Client: The target is a mitochondrial pentatricopeptide repeat-containing protein from Capsicum baccatum.

Target sequence: MHRTVMNRLCKSGHTQKALSLLRLMEQENTKPDVYKYNIVIDALCKDANLHAAINLMNEMKQKGIPPDVVTYSSLIDGLCKLGQCEKVRTLFFEMVNLNIYPNVNTFNILIDGLCKEMKVQDAEEVMKHMV

Starting minibinder: DDEDEDEDDQIKFQKKLEKLEKLLKKIEKSKDEDDDDGDESSFSALIVILKMILSMLKANGPNSRETKRLIRRLEKLIAALEQ

This is the structural model for those sequences.
């Protein structure tokens, strides 16, 4: 039930309400699982609120809810799109060190991130010559 | 049947490897065009992503001659970008 409501909130652009629902579950001693955290983390990443997404992942670690490949892949995708590659490096090797194996989806995210980084460099070159 | 699943995954992964190879060619050409840029942050982002792709190919890539060749190409490109 909570999972379906959180999905609807995130898809309709109500990420803050989905986060509030996650907080309410914790107050009611309803144990959020990795899937519920991942829904909110992905929504935060798509809203470009990467600080909140990273903080939420750190919170799930401290609560004994280990992040999974979906958690790391969502963050890596969001960070790649914003060009924060040092944080991407940190998260990627953290997941590898924890034996959380990257999969084909992770690979596709990295390839798309590479494409985007190349396009950003092309746009920066054009803008340097626009004045 | 496990063989069918392995073959389908190999086909999907091989398509991604082909896309990667095209991207590496573009990076090599872009490096030549930006020889005066000198912006470490631009290549730093590419290097980080390339290193993660390299790590995945070494750990989870298909056990093929094409993958081993791509790994070596990646290693050469990363080294060239870091100098």
């Amino acid at each position: 039930m909570h999972r379906t409501v959180m999905n609807r909130l995130c898809k309709s652009g109500h990420t803050q309400k989905a986060l509030s629902l996650l907080r309410l579950m914790e107050q009611e001693n309803t144990k959020p699982d990795v899937y519920k955290y991942n829904i909110v983390i992905d929504a935060l990443c798509k809203d470009a609120n990467l600080h909140a997404a990273i903080n939420l992942m750190n919170e799930m670690k401290q609560k004994g809810i280990p992040p999974d490949v979906v958690t790391y892949s969502s963050l890596i995708d969001g960070l790649c799109k914003l060009g924060q590659c040092e944080k991407v490096r940190t998260l990627f090797f953290e997941m590898v060190n924890l034996n959380i194996y990257p999969n084909v989806n992770t690979f596709n995210i990295l390839i798309d991130g590479l494409c985007k980084e190349m396009k950003v460099q092309d746009a920066e070159e054009v803008m340097k010559h626009m004045v | 049947d496990d063989e069918d699943e392995d073959e389908d995954d190999q086909i999907k992964f091989q398509k991604k490897l082909e896309k990667l190879e095209k991207l590496l060619k573009k990076i090599e050409k872009s490096k030549d065009e930006d020889d005066d840029d000198g912006d470490e942050s631009s290549f730093s982002a590419l290097i980080v992503i390339l290193k993660m792709i390299l790590s995945m190919l070494k750990a989870n890539g298909p056990n093929s001659r094409e993958t081993k060749r791509l790994i070596r190409r990646l290693e050469k490109l990363i080294a060239a970008l870091e100098q």

Consultant: Every structure and binding effect here is inferred by computation, not measured.

Client: In what direction, if any, would binding move with threonine in place of the binder's Asp37, leucine in place of Glu40, isoleucine in place of Met52 and tyrosine in place of Leu57?

Consultant: Sharply downward, by prediction, so the starting design remains the incumbent, our best so far. On its second helix, Met52 lies against target Val88, Phe92, Phe93 and Leu110, and Leu57 against target Phe107. Its loop residues 37 and 40 make little or no contact. The variant cannot be placed reliably, and no single replacement can be blamed.

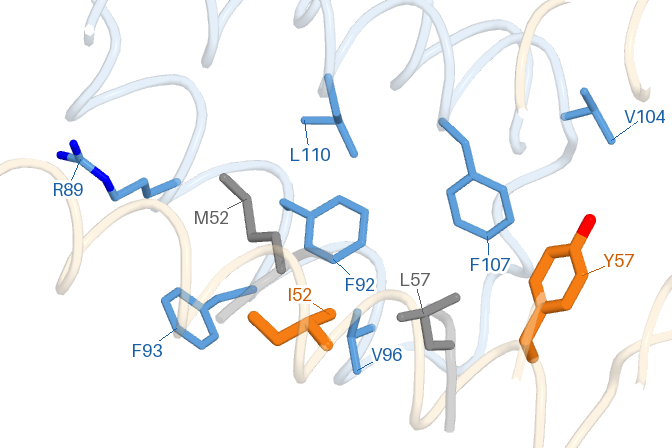
Isoleucine and tyrosine in place of binder Met52 and Leu57 near target Phe92 and Phe107, with old side chains gray, new ones orange and target residues blue. The close-ups each come from a single predicted structure, whose polar contacts are dashed; the text goes by what most predictions agree on, which may be fewer bonds.

Client: Is the binder worse than the incumbent with serine in place of Ile49?

Consultant: Yes, it is predicted to bind far worse. Ile49, on the second helix, covers target Cys85 and Leu114. No dependable complex emerges with serine, which is probably too small and polar for that greasy patch.

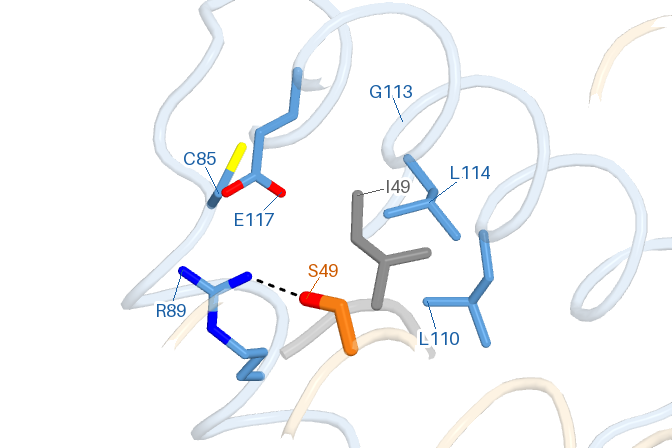
Serine in place of binder Ile49, near target Cys85 and Leu114.

Client: Might a variant with tyrosine in place of Leu50 bind more poorly?

Consultant: Yes, much poorer binding is expected. This second-helix leucine also rests on target Leu114. Tyrosine's contacts are uncertain, but its larger, hydroxyl-bearing ring may not fit there.

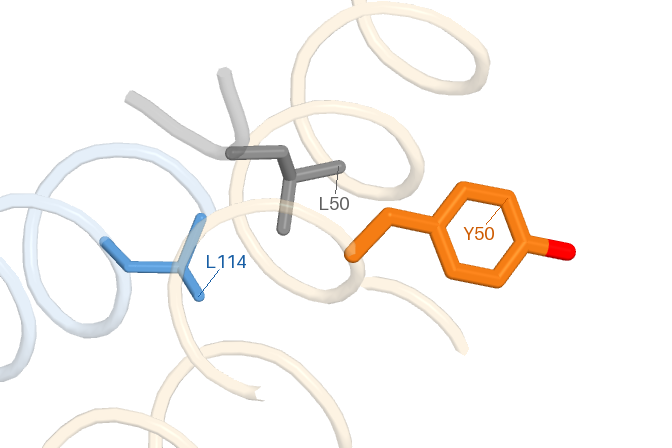
Tyrosine in place of binder Leu50, overlaid on the earlier pose beside target Leu114.

Client: What happens to affinity with only isoleucine in place of Met52?

Consultant: Predicted affinity rises, and this becomes the incumbent. Isoleucine keeps target Val88, Phe92 and Leu110 while trading Phe93 for Arg89. A stiffer, branched side chain may settle there more readily. The opening variant's trouble therefore probably involves its other replacements.

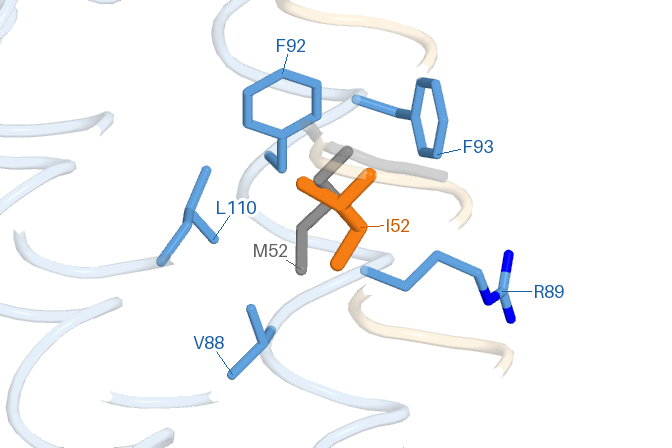
Isoleucine in place of binder Met52, among target Val88, Arg89, Phe92 and Leu110.

Client: Which way, if any, would phenylalanine in place of Leu46 move binding?

Consultant: Steeply downward, in the model. Leu46, on the second helix, sits against target Glu117 and Gln121. A rigid ring may be awkward there, though the variant gives no trustworthy arrangement to inspect.

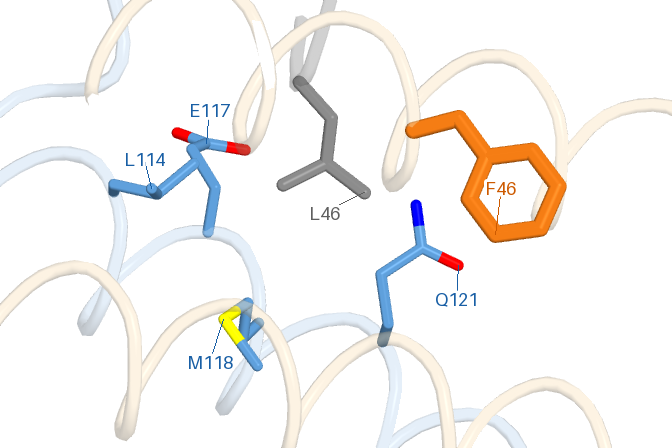
Phenylalanine in place of binder Leu46, superimposed on the earlier pose near target Glu117 and Gln121.

Client: Does valine in place of Ile53 make a worse binder than the incumbent?

Consultant: Yes, its computed binding is worse. From the second helix, Ile53 presses on target Leu110 and Leu114, which the shorter valine only grazes. Binder Ser55 gains target Phe92, but binder Leu23 loses target Met118. Reach seems to matter in this version of the binder.

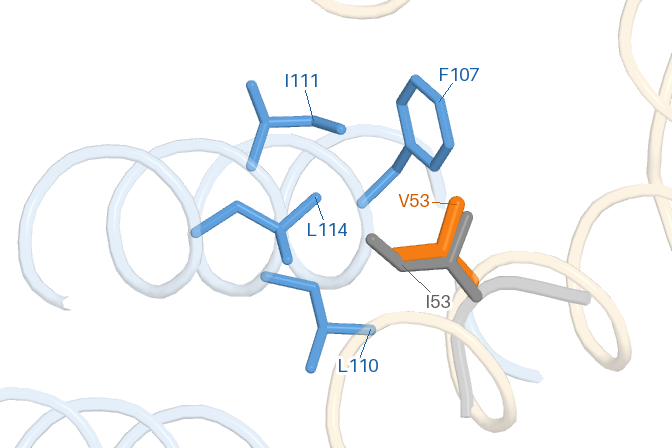
Valine in place of binder Ile53, facing target Phe107, Leu110 and Leu114.

Client: Might glutamine in place of that same Ile53 be expected to weaken binding?

Consultant: Yes, it should bind far more poorly. No convincing bound structure appears. Burying a polar amide against target Leu110 and Leu114 would plausibly cost it hydrogen bonds to water and offer none in return.

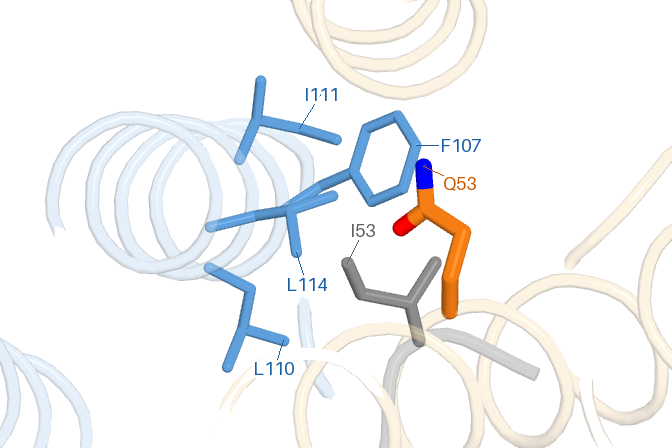
Glutamine in place of binder Ile53, laid over the earlier pose by target Leu110 and Leu114.

Client: What happens to affinity with arginine in place of Ala45?

Consultant: Modelled affinity rises, and the replacement is kept. Like alanine, arginine touches target Cys85 and Glu117 from the second helix, but its positive tip also forms a salt bridge with that glutamate, the likely source of the gain.

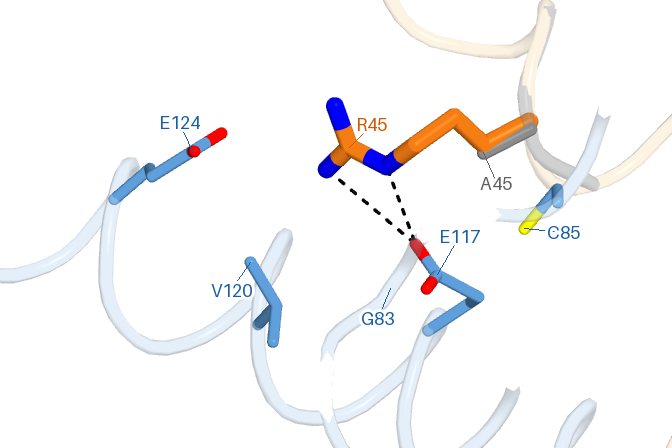
Arginine in place of binder Ala45, near target Cys85, Glu117 and Glu124.

Client: In what direction, if any, would asparagine in place of Lys16 move binding?

Consultant: Upward, by prediction, giving a new incumbent. On the first helix, Lys16 meets target Phe107 and Asn108, hydrogen bonding to the latter. Asparagine still touches both, adds target Ile111 and bonds instead to the backbone of target Val104, so a short amide may suit this spot better. Binder Arg45 also gains a salt bridge to target Glu124.

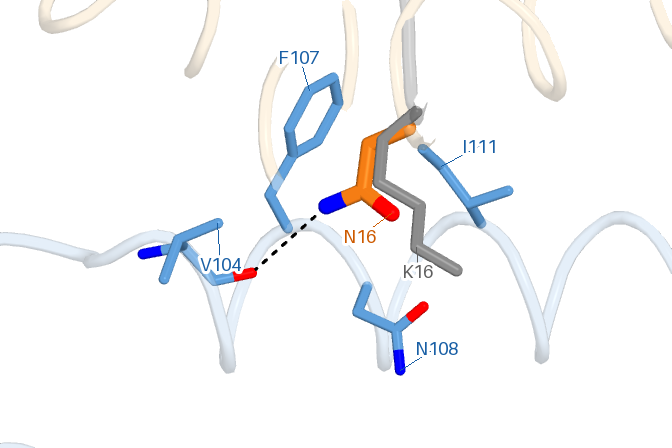
Asparagine in place of binder Lys16, beside target Val104, Phe107, Asn108 and Ile111.

Client: Is the binder worse with glutamate in place of Lys12, arginine in place of Lys26, leucine in place of Ile27 and phenylalanine in place of Leu46?

Consultant: Yes, far worse binding is predicted. On the first helix, position 12 loses a glancing contact with target Val104, Arg26 adds a salt bridge to target Asp122, and Leu27 keeps target Met118 but loses Leu114. Binder Phe46 picks up that leucine as binder Ile53 lets go of it, and binder Ser55 loses target Phe93. Phenylalanine is a suspect, given its earlier result, but is not isolated here.

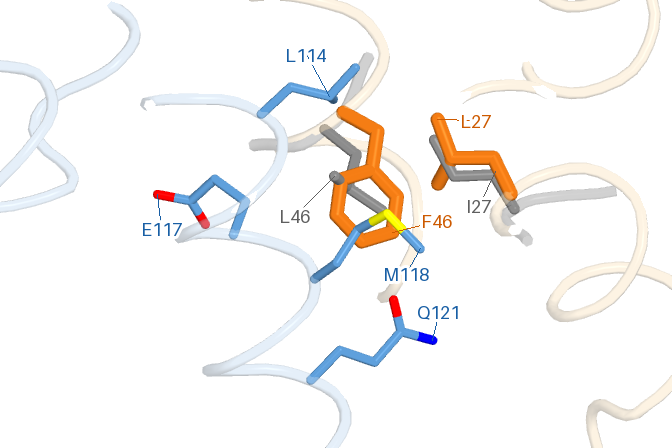
Phenylalanine and leucine in place of binder Leu46 and Ile27, near target Leu114 and Met118.

Client: Might binding be poorer with phenylalanine in place of Asp2, methionine in place of Phe13, isoleucine in place of Leu23 and phenylalanine in place of Ser55?

Consultant: No; it should bind better, and all four join the incumbent. Position 2 makes no lasting contact. On the first helix, Met13 retains target Val104 and Phe107, and Ile23 retains target Leu114, Cys115 and Met118. On the second, Ser55 meets only target Phe93, whereas Phe55 spans Phe92, Phe93 and Val96. That wider hydrophobic coverage is an attractive explanation, though it is never tested alone.

Elsewhere, binder Lys19, Ile49 and Ile53 gain target Asn108, Val88 and Phe107 respectively, while the bridge to target Glu124 disappears.

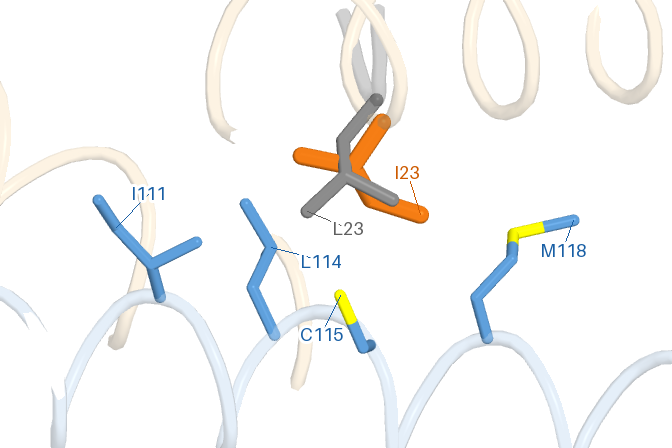
Isoleucine in place of binder Leu23, by target Leu114, Cys115 and Met118.

Client: What happens to affinity with tryptophan in place of Ile52?

Consultant: Computed affinity falls sharply. Isoleucine nestles among target Val88, Arg89, Phe92 and Leu110, while the variant has no reliable placement. A site that accepts methionine and isoleucine probably lacks room for a double ring.

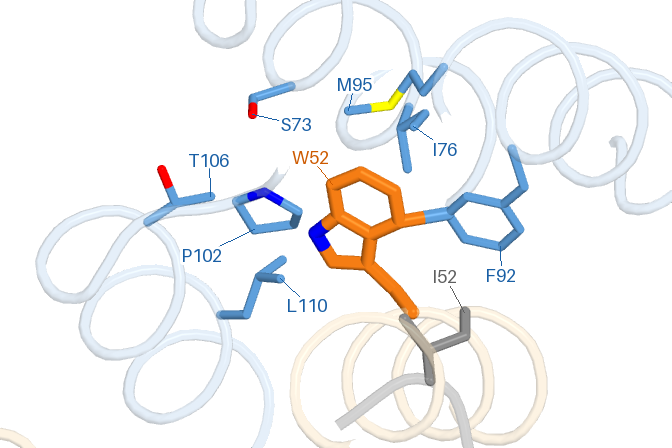
Tryptophan in place of binder Ile52, with target Phe92, Met95 and Leu110.

Client: Which way, if any, would binding go with methionine in place of Leu20, glycine in place of Asp36, leucine in place of Phe43 and isoleucine in place of Met56?

Consultant: Downward, in the model. Binder Met20 leans on target Ile111 and Leu114, which leucine only brushes. Binder Ile56 keeps target Phe92 and Phe107 and adds Pro102, whose backbone gains a hydrogen bond from binder Asn60. Positions 36 and 43 stay unengaged. However, binder Lys19, Ile23 and Ile49 lose target Asn108, Met118 and Val88 respectively. Those losses may outweigh the gains, but which replacement causes them is unclear.

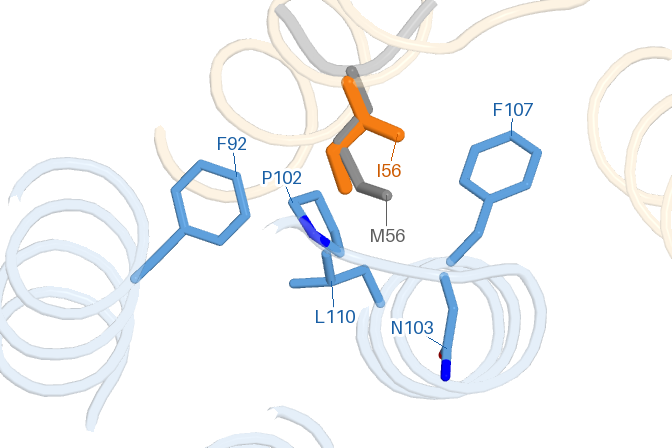
Isoleucine in place of binder Met56, near target Phe92, Pro102 and Phe107.

Client: Is the binder worse than the incumbent with methionine in place of Gly38?

Consultant: No, it is predicted to bind about the same, so glycine stays. Methionine reaches target Gln121 from a previously unengaged loop position. Perhaps offsetting that, binder Asp39 approaches the like-charged target Glu124, and binder Leu46 loses target Leu114.

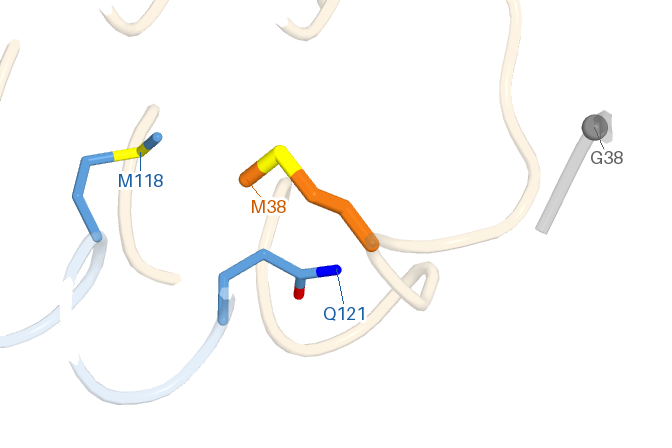
Methionine in place of binder Gly38 near target Met118 and Gln121, with the old binder overlaid on the new pose.

Client: Might a variant with glutamate in place of Ala80 bind more poorly?

Consultant: No; similar binding is expected, and the incumbent stands. This position is on the third helix, where neither side chain holds a contact with the target.

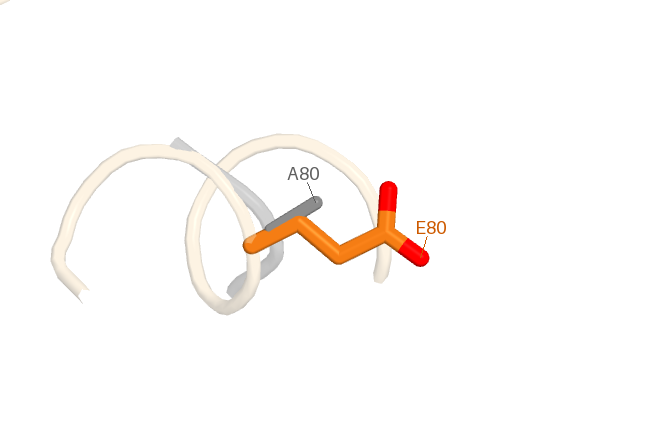
Glutamate in place of binder Ala80, with no target residue near enough to draw.

Client: What happens to affinity with leucine in place of Ile49?

Consultant: Predicted affinity holds steady, and isoleucine is retained. Leucine keeps target Cys85 and Leu114 while exchanging Val88 for Gly113. Together with the serine result, this suggests that hydrophobic bulk matters more here than exact branching.

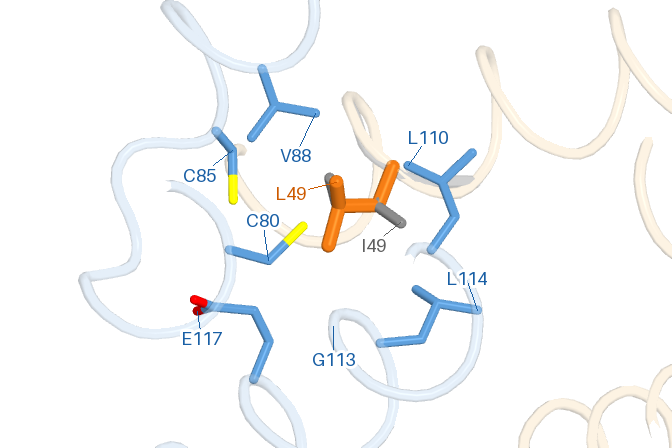
Leucine in place of binder Ile49, among target Cys85, Val88, Gly113 and Leu114.

Client: In what direction, if any, would valine in place of Ile53 move the present incumbent's binding?

Consultant: In no direction; modelled binding stays put, as does the incumbent. Isoleucine now contacts target Phe107, Leu110, Ile111 and Leu114, and valine keeps only Phe107. Binder Ile49 gains target Leu110, while binder Ile27 loses target Leu114. These contacts do not readily explain the tolerance. The replacements adopted since the earlier valine variant may cushion the loss.

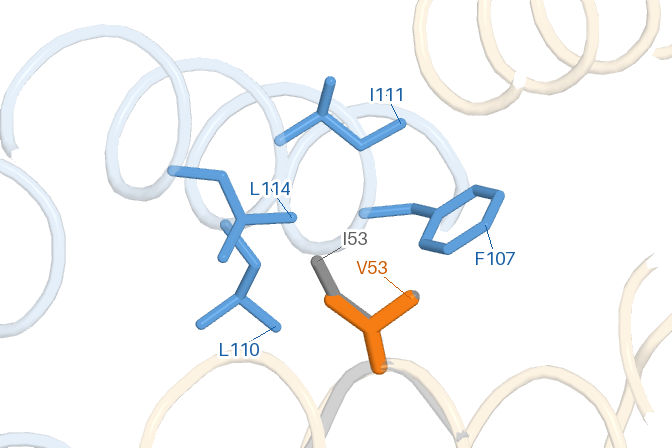
Valine in place of binder Ile53, opposite target Phe107, Leu110, Ile111 and Leu114.

Client: Which design is best overall?

Consultant: The one carrying Phe2, Met13, Asn16, Ile23, Arg45, Ile52 and Phe55. It is predicted to bind far better than the start, with a confidently modelled interface.

Final sequence: DFEDEDEDDQIKMQKNLEKLEKILKKIEKSKDEDDDDGDESSFSRLIVILKIILFMLKANGPNSRETKRLIRRLEKLIAALEQ

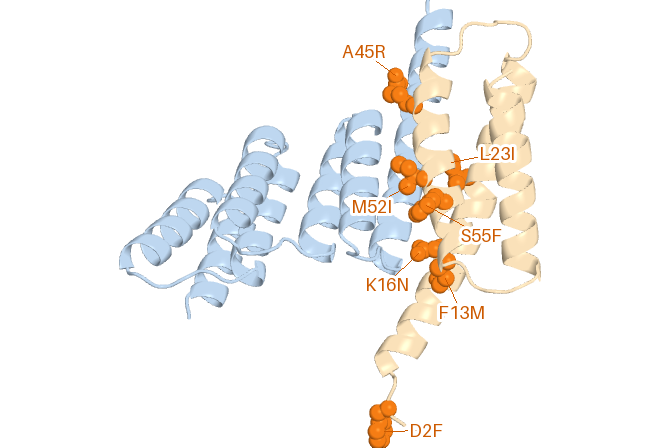
The whole final complex, with the target pale blue, the binder pale orange and side chains that differ from the start as orange spheres.

Client: What does this target want from a binder?

Consultant: The predictions favor two helices covering the target's hydrophobic surface around Phe92, Phe107, Leu110 and Leu114. At the center, they favor medium aliphatic side chains on the binder: leucine at 46 and 50, isoleucine or leucine at 49, and isoleucine at 52 and 53. Binder Met13, Leu17, Ile23, Ile27, Met56 and Leu57 extend that surface, as does Phe55, whose benefit is seen only alongside other replacements.

Around it, they favor polar groups with partners: binder Arg45 with target Glu117, binder Asn16 with the backbone of target Val104, and binder Lys19 with target Asn108 and Asp112. They disfavor the aromatic rings tried at binder positions 46, 50 and 52 and the polar side chains tried at 49 and 53. Valine at 53 is harmful or neutral depending on the rest of the binder.